# A nanobody against PqqD, mutation by mutation

Our target was PqqD, coenzyme PQQ synthesis protein D, from Pseudonocardiaceae. The site lay along its N-terminal strands and their loops, flanked by two helices.

Target sequence: MRVRDDMSAVHTEYGVVLLDETRGRYWKLSATAGIVLDALRDGGTEADAVAELTNRFAVDEQRAHRDVRALVTRFGELGVVQA

Starting nanobody: QVQLVESGGGLVQAGGSLRLSCAASGRTFGVVMIGWFRQAPGKEREIVGAIFRVGDSTYYADSVRGRVTISRDYAQNTVYLQMNSLKPEDTAVYYCAAVEFSPGPIEDIIEGADYWGQGTQVTVSS

Backbone model:
């Protein structure tokens, strides 16, 4: 699963603004959601995203796995990612 | 709270140019993006372009590629949309909108803008 090529991410000091260049839709992403997005954009796996979350935040691996799965599911529902 | 006021709309001939203004006021320190949107009769609202606080980077929709420029005047807290080579298809109500981040927890993913202007009509005659 990977982020669609027509997605642009603009990082801000509080989070990420994600823009769907084809459909003209846009979202605010929390810092956490932005980290997961970036990991998937760079060809990474869900495990890579979990590692980034546990390195950046005081969150255990089990919690990070749940959060990553929820975010990936949400990105799929929004059409941000493709198989 | 942020208030946005558009101005500069009007009637223009095809091939002409027009500059719209989006004046922002209020507590604007959390605003990270100002976007321009438009809605033509019978159509859904669509993005025209946006300008971001970080580096004043810009985005433009394919439908207006090469014909629009977004710029910012920090002293007047105003964002401009310069439109050139206007076509009848550009006829719409044009809105500016702001995306705000603030310190603290937010939902992981939120679609859309936090504040909207009332809109300004642009009509391009053939």

Numbering runs sequentially along each chain, not by an antibody scheme. Every structure and binding outcome here was computed, not measured. At each step, a script mutated the template, meaning the best nanobody so far.

## Step 1: V to Y at position 32

We begin in CDR1, where valine rested against target T12. One would expect the tyrosine variant, compared with the template, to bind more weakly. No reliable pose emerged, so crowding by the ring is only a guess.

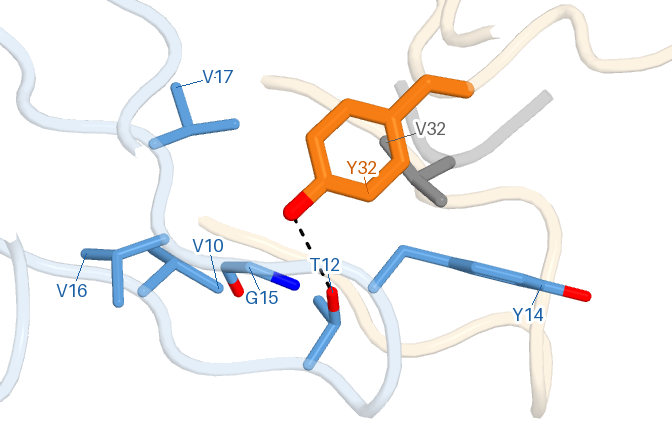
V to Y at position 32 near target T12 and Y14, with the old side chain gray, the new one orange and target residues blue. In every panel, a dashed line is a polar contact in that particular model; a bond that most other predictions lack is treated as absent in the text.

## Step 2: F to E at position 52, I to P at position 106

The CDR2 phenylalanine covered target V10 and V17, and the CDR3 isoleucine touched target S30. Engineered into the template, these mutations greatly loosened predicted binding. The pose was uncertain. A charge against two valines could be costly, as could a proline constraining the loop.

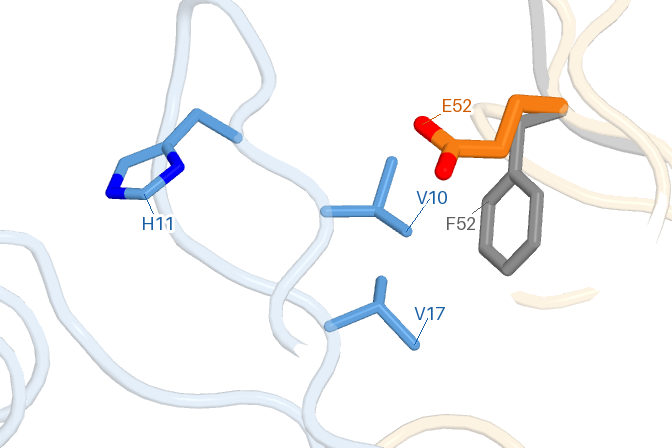
F to E at position 52, overlaid on the earlier pose, with target V10, H11 and V17.

## Step 3: F to M at position 101, E to H at position 111

Both sit in CDR3. The phenylalanine contacted target Y14, G15, V16 and K28, while the glutamate formed a salt bridge with target R25 and leaned on W27. For this variant, the interface was predicted to bind worse. No dependable pose appeared, though histidine would presumably forfeit the salt bridge.

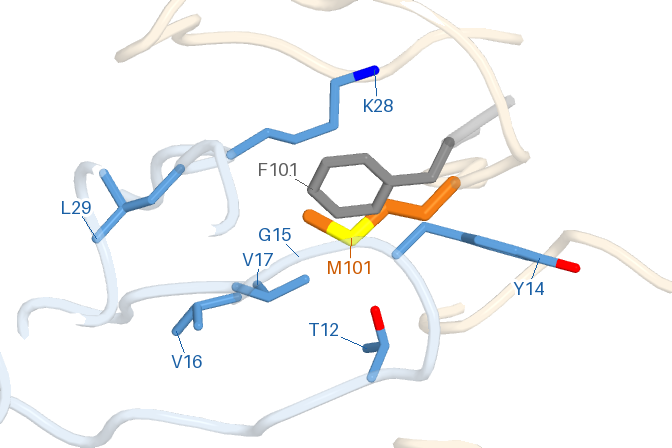
F to M at position 101, with target Y14, G15, V16 and K28.

## Step 4: Y to R at position 59, I to T at position 110

The CDR2 tyrosine lay against target L19 and E21, hydrogen-bonding to the latter's backbone. The CDR3 isoleucine touched target K28 and paired with its backbone. One would expect this variant to bind more tightly, and it became the template.

Arginine reached target S8, threonine kept the backbone pairing, and binder I47 and D62 gained hydrogen bonds around target E21 to G24. This step alone could not tell us which mutation helped.

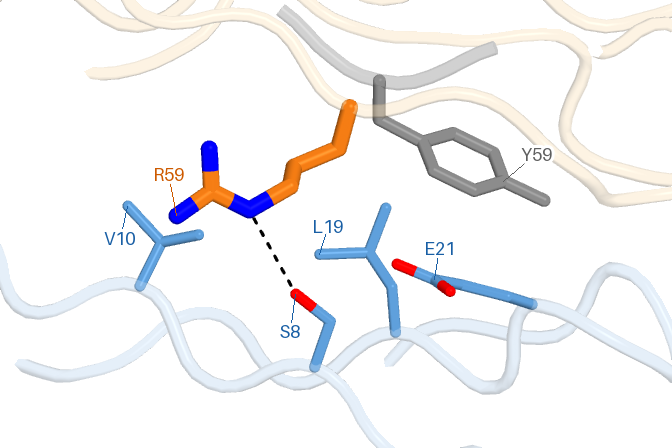
Y to R at position 59, with target S8, L19 and E21.

## Step 5: A to S at position 113

This CDR3 alanine made a backbone hydrogen bond to target Y26. Engineered into the template, the mutation roughly preserved predicted binding and was not kept. Serine added a hydrogen bond and packing with Y26, but binder G112 lost its bond to that residue, perhaps cancelling the gain.

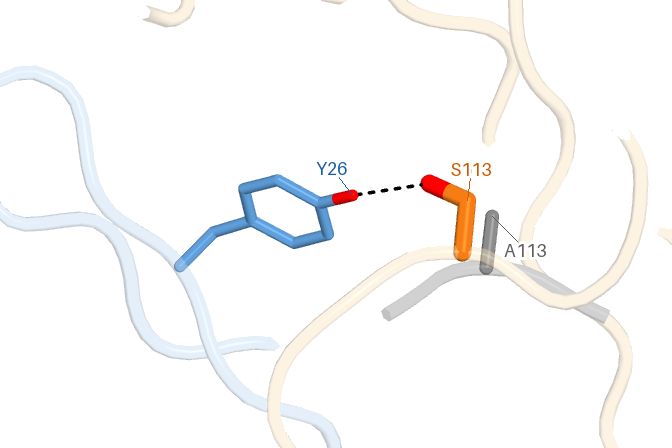
A to S at position 113, beside target Y26.

## Step 6: R to Y at position 59

The arginine hydrogen-bonded to target S8. With tyrosine restored, the modelled interface bound about the same, so arginine stayed. The ring returned to target L19 and E21, and the new bonds from binder I47 and D62 vanished. Since this variant differed from the start only by T110, the threonine probably explained the earlier gain.

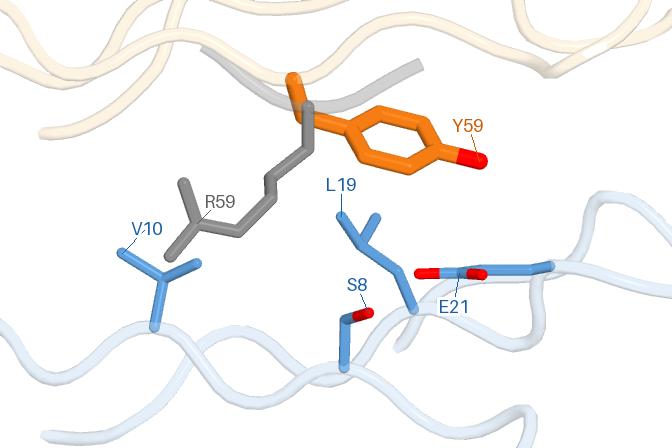
R to Y at position 59, with target S8, L19 and E21.

## Step 7: D to I at position 108, E to D at position 111

The CDR3 aspartate bonded to target S30 through backbone and side chain, and touched L71. The glutamate paired with target R25. One would expect this variant to bind far more weakly.

Isoleucine kept the backbone pairing and L71 contact but lost the side-chain bond, and the shorter D111 only grazed R25. Either missing polar link could have mattered.

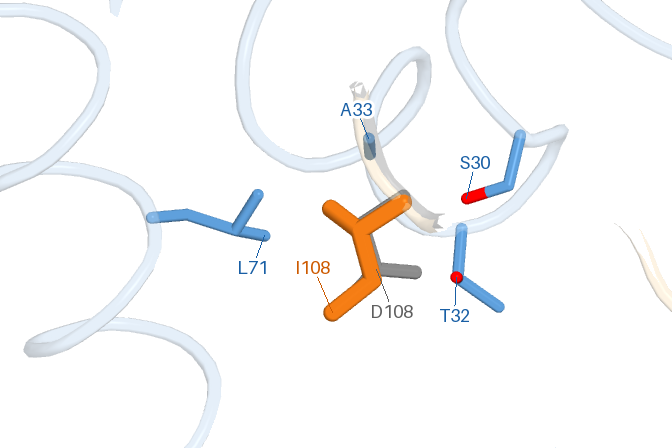
D to I at position 108, with target S30 and L71.

## Step 8: T to L at position 110, E to T at position 111

The threonine paired with the backbone of target K28, next to the glutamate's salt bridge with target R25. Together, these mutations sharply loosened predicted binding and left no trustworthy pose. Losing the charge is a plausible cause, though leucine may have contributed.

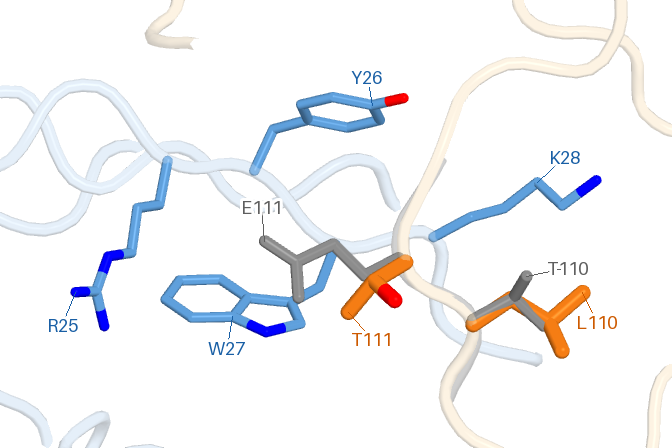
T to L at position 110 and E to T at position 111, with target R25, W27 and K28.

## Step 9: M to H at position 33, F to R at position 52

The CDR1 methionine merely brushed target V17, while the phenylalanine covered target V10, V17 and L19. For this variant, the computed interface bound worse.

Histidine gained contacts, including a hydrogen bond to target Y26. Arginine kept target V10 and reached the H11 backbone, but left V17 and L19. Binder G112 and A113 also lost their backbone bonds to Y26. The new polar contacts apparently did not repay those losses.

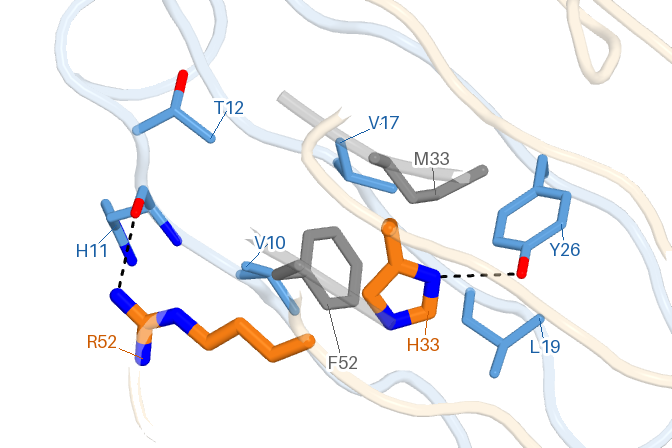
M to H at position 33 and F to R at position 52, with target V10, H11, V17 and Y26.

## Step 10: R to Y at position 53, G to S at position 112

The CDR2 arginine scarcely touched target Y14, and the CDR3 glycine made a backbone bond to target Y26. One would expect this variant to bind much more weakly. Its pose was unresolved. Position 112 may lack room for a side chain, but that mutation was not tested alone.

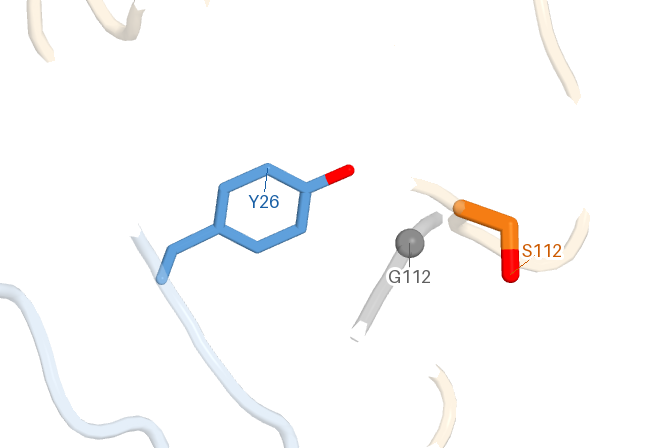
G to S at position 112, overlaid on the earlier pose, beside target Y26.

## Step 11: S to R at position 57, R to Y at position 59

In CDR2, the serine had no consistent target contact, and the arginine bonded to target S8. Engineered into the template, these mutations tightened predicted binding, and both were carried forward.

R57 lay against target V10, while Y59 regained target L19 and E21, including the bond to E21's backbone. Tyrosine alone had changed little, so R57 probably helped, alone or in concert with it.

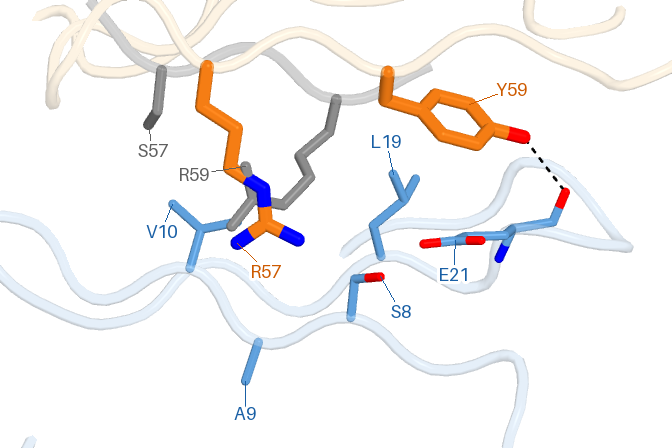
S to R at position 57 and R to Y at position 59, with target S8, V10, L19 and E21.

## Step 12: P to D at position 105

This CDR3 proline made no lasting contact with the target. For the aspartate variant, the interface was predicted to bind far worse. Aspartate formed new hydrogen bonds with target S30, but binder I106 lost S30 and binder F101 lost target V16. The proline may have been holding the loop in shape.

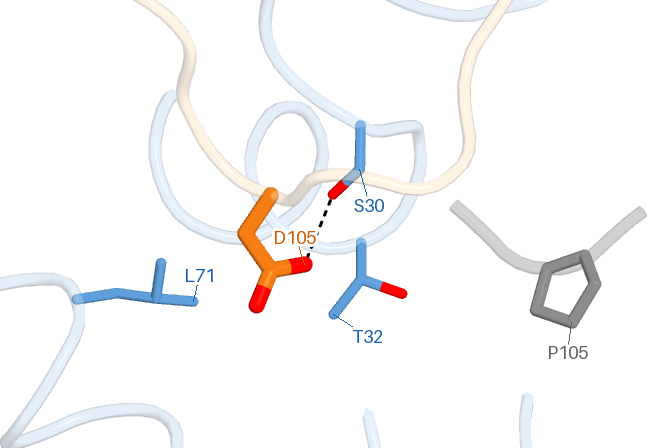
P to D at position 105, with the old binder overlaid on the new pose, near target S30, T32 and L71.

## Step 13: V to L at position 54, Y to T at position 59

The CDR2 valine touched target T12, and the tyrosine spanned target L19 and E21. One would expect this variant to bind more weakly. Leucine only skimmed target H11, and threonine kept L19 but lost E21, probably for lack of reach. Binder G112 also lost its pairing with target Y26.

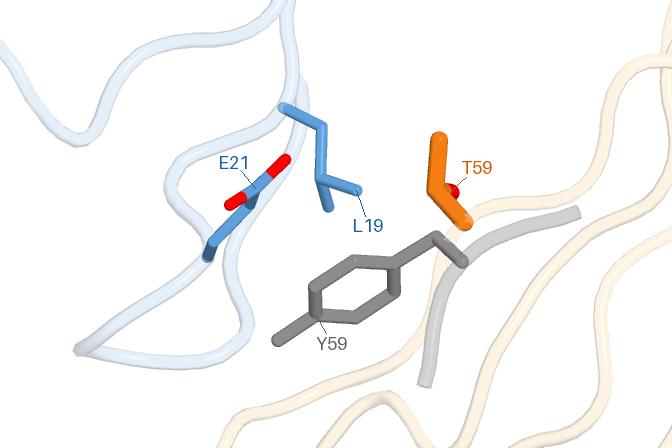
Y to T at position 59, with target L19 and E21.

## Step 14: F to L at position 101

The phenylalanine sat against target Y14, G15, V16 and K28. Engineered into the template, leucine roughly preserved predicted binding and was not adopted. It held all those contacts except Y14, which binder P103 picked up. An aromatic ring therefore seemed optional here.

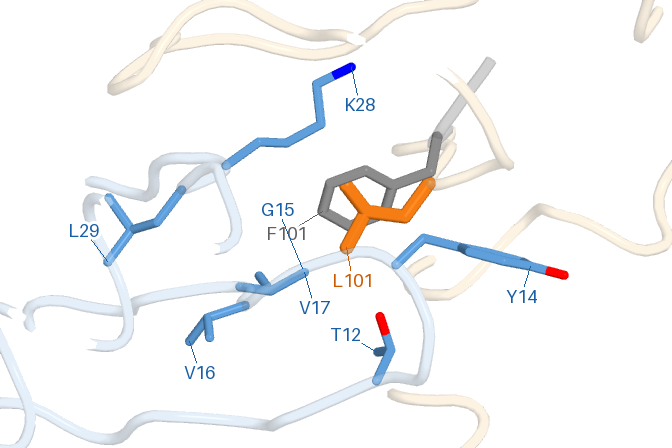
F to L at position 101, with target Y14, G15, V16 and K28.

## Step 15: I to F at position 109, G to N at position 112

The CDR3 isoleucine nestled among target W27, L29, L71, R74, F75 and L78. The glycine paired with the backbone of target Y26. For this variant, the modelled interface bound far worse.

Phenylalanine left the pocket and took over the Y26 pairing, while asparagine made no steady contact. The loop seemed to have slipped along the strand, and either larger side chain could have pushed it.

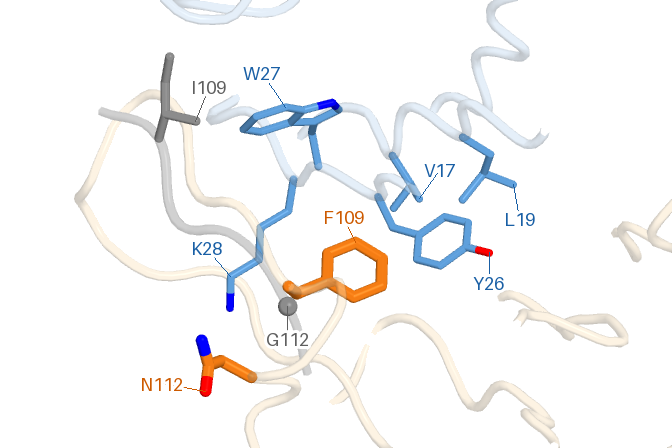
I to F at position 109 and G to N at position 112, with the old binder overlaid on the new pose, near target Y26, W27 and K28.

## Step 16: F to D at position 101, G to I at position 112

The phenylalanine covered target Y14 to V16 and K28, and the glycine paired with target Y26. One would expect this variant to bind far more weakly. No credible pose was found. Lost hydrophobic packing and crowding at the strand were both possible causes.

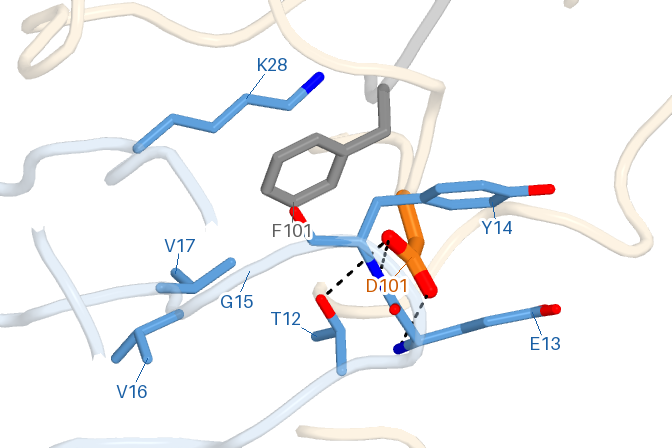
F to D at position 101, with target Y14, G15, V16 and K28.

## Step 17: A to S at position 113

The alanine now both touched target Y26 and bonded to it through the backbone. Engineered into this template, the mutation greatly tightened predicted binding, and it was kept.

Serine again added a hydrogen bond to Y26, but this time binder G112 held on. Binder F29 and V32 gained contacts with target Y14, and binder E111 gained a hydrogen bond to target W27. The template differed from that of step 5 only at positions 57 and 59, so the benefit apparently depended on CDR2.

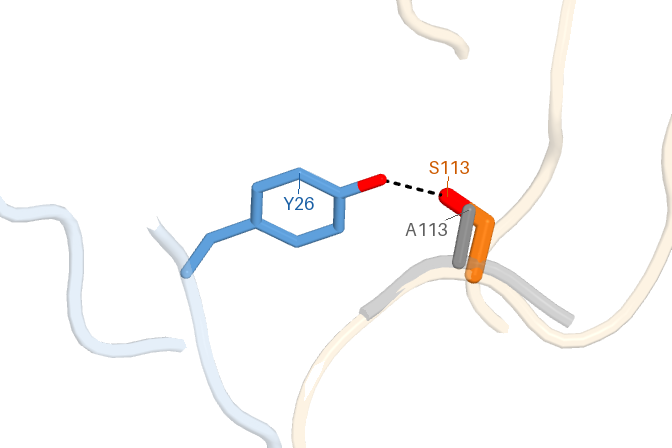
A to S at position 113, beside target Y26.

## Step 18: S to R at position 113

The serine touched target Y26 and bonded to it through backbone and side chain. For the arginine variant, the interface was predicted to bind far worse. The Y26 contacts disappeared, and the new charge sat close to target R25, suggesting repulsion as well as a poor fit.

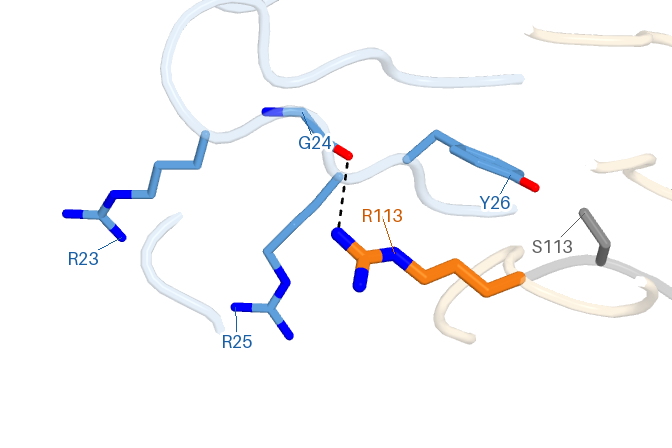
S to R at position 113, with target R25 and Y26.

## What this target wants

The best design came from step 17 and was predicted to bind far better than the start. It carried S to R at position 57, I to T at position 110 and A to S at position 113.

Final nanobody: QVQLVESGGGLVQAGGSLRLSCAASGRTFGVVMIGWFRQAPGKEREIVGAIFRVGDRTYYADSVRGRVTISRDYAQNTVYLQMNSLKPEDTAVYYCAAVEFSPGPIEDITEGSDYWGQGTQVTVSS

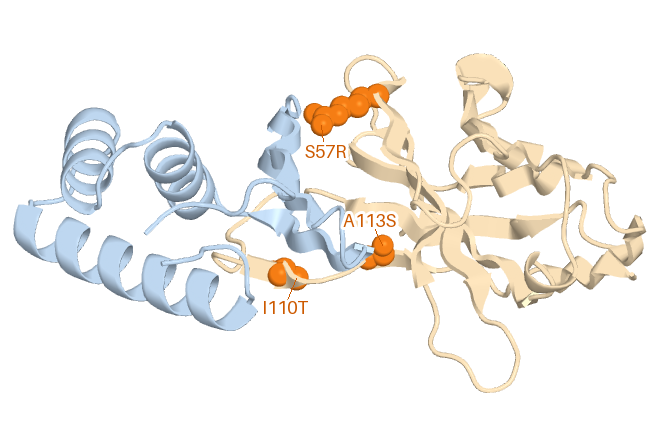
The final complex, with the target pale blue, the binder pale orange and side chains that differ from the start as orange spheres.

The predictions favor a CDR3 that runs along the target's strand, pairing backbones with Y26, K28 and S30. On the binder, they favor I109 in the hydrophobic pocket, threonine at 110, glycine at 112 and a small hydroxyl side chain at 113. Binder D108 supplies a hydrogen bond to target S30, while E111 and D114 meet the charges of target R25 and K28. Position 101 suits a hydrophobic residue, either phenylalanine or leucine.

In CDR2, they favor F52 over the target's valines and R57 together with Y59, although R57 had no steady contact in the final model.

The predictions argue against replacing binder P105 with aspartate, or putting tyrosine at 32 or arginine at 113. Charge at 52, a larger residue at 112 and loss of E111 also look risky, though each was tested only alongside another mutation.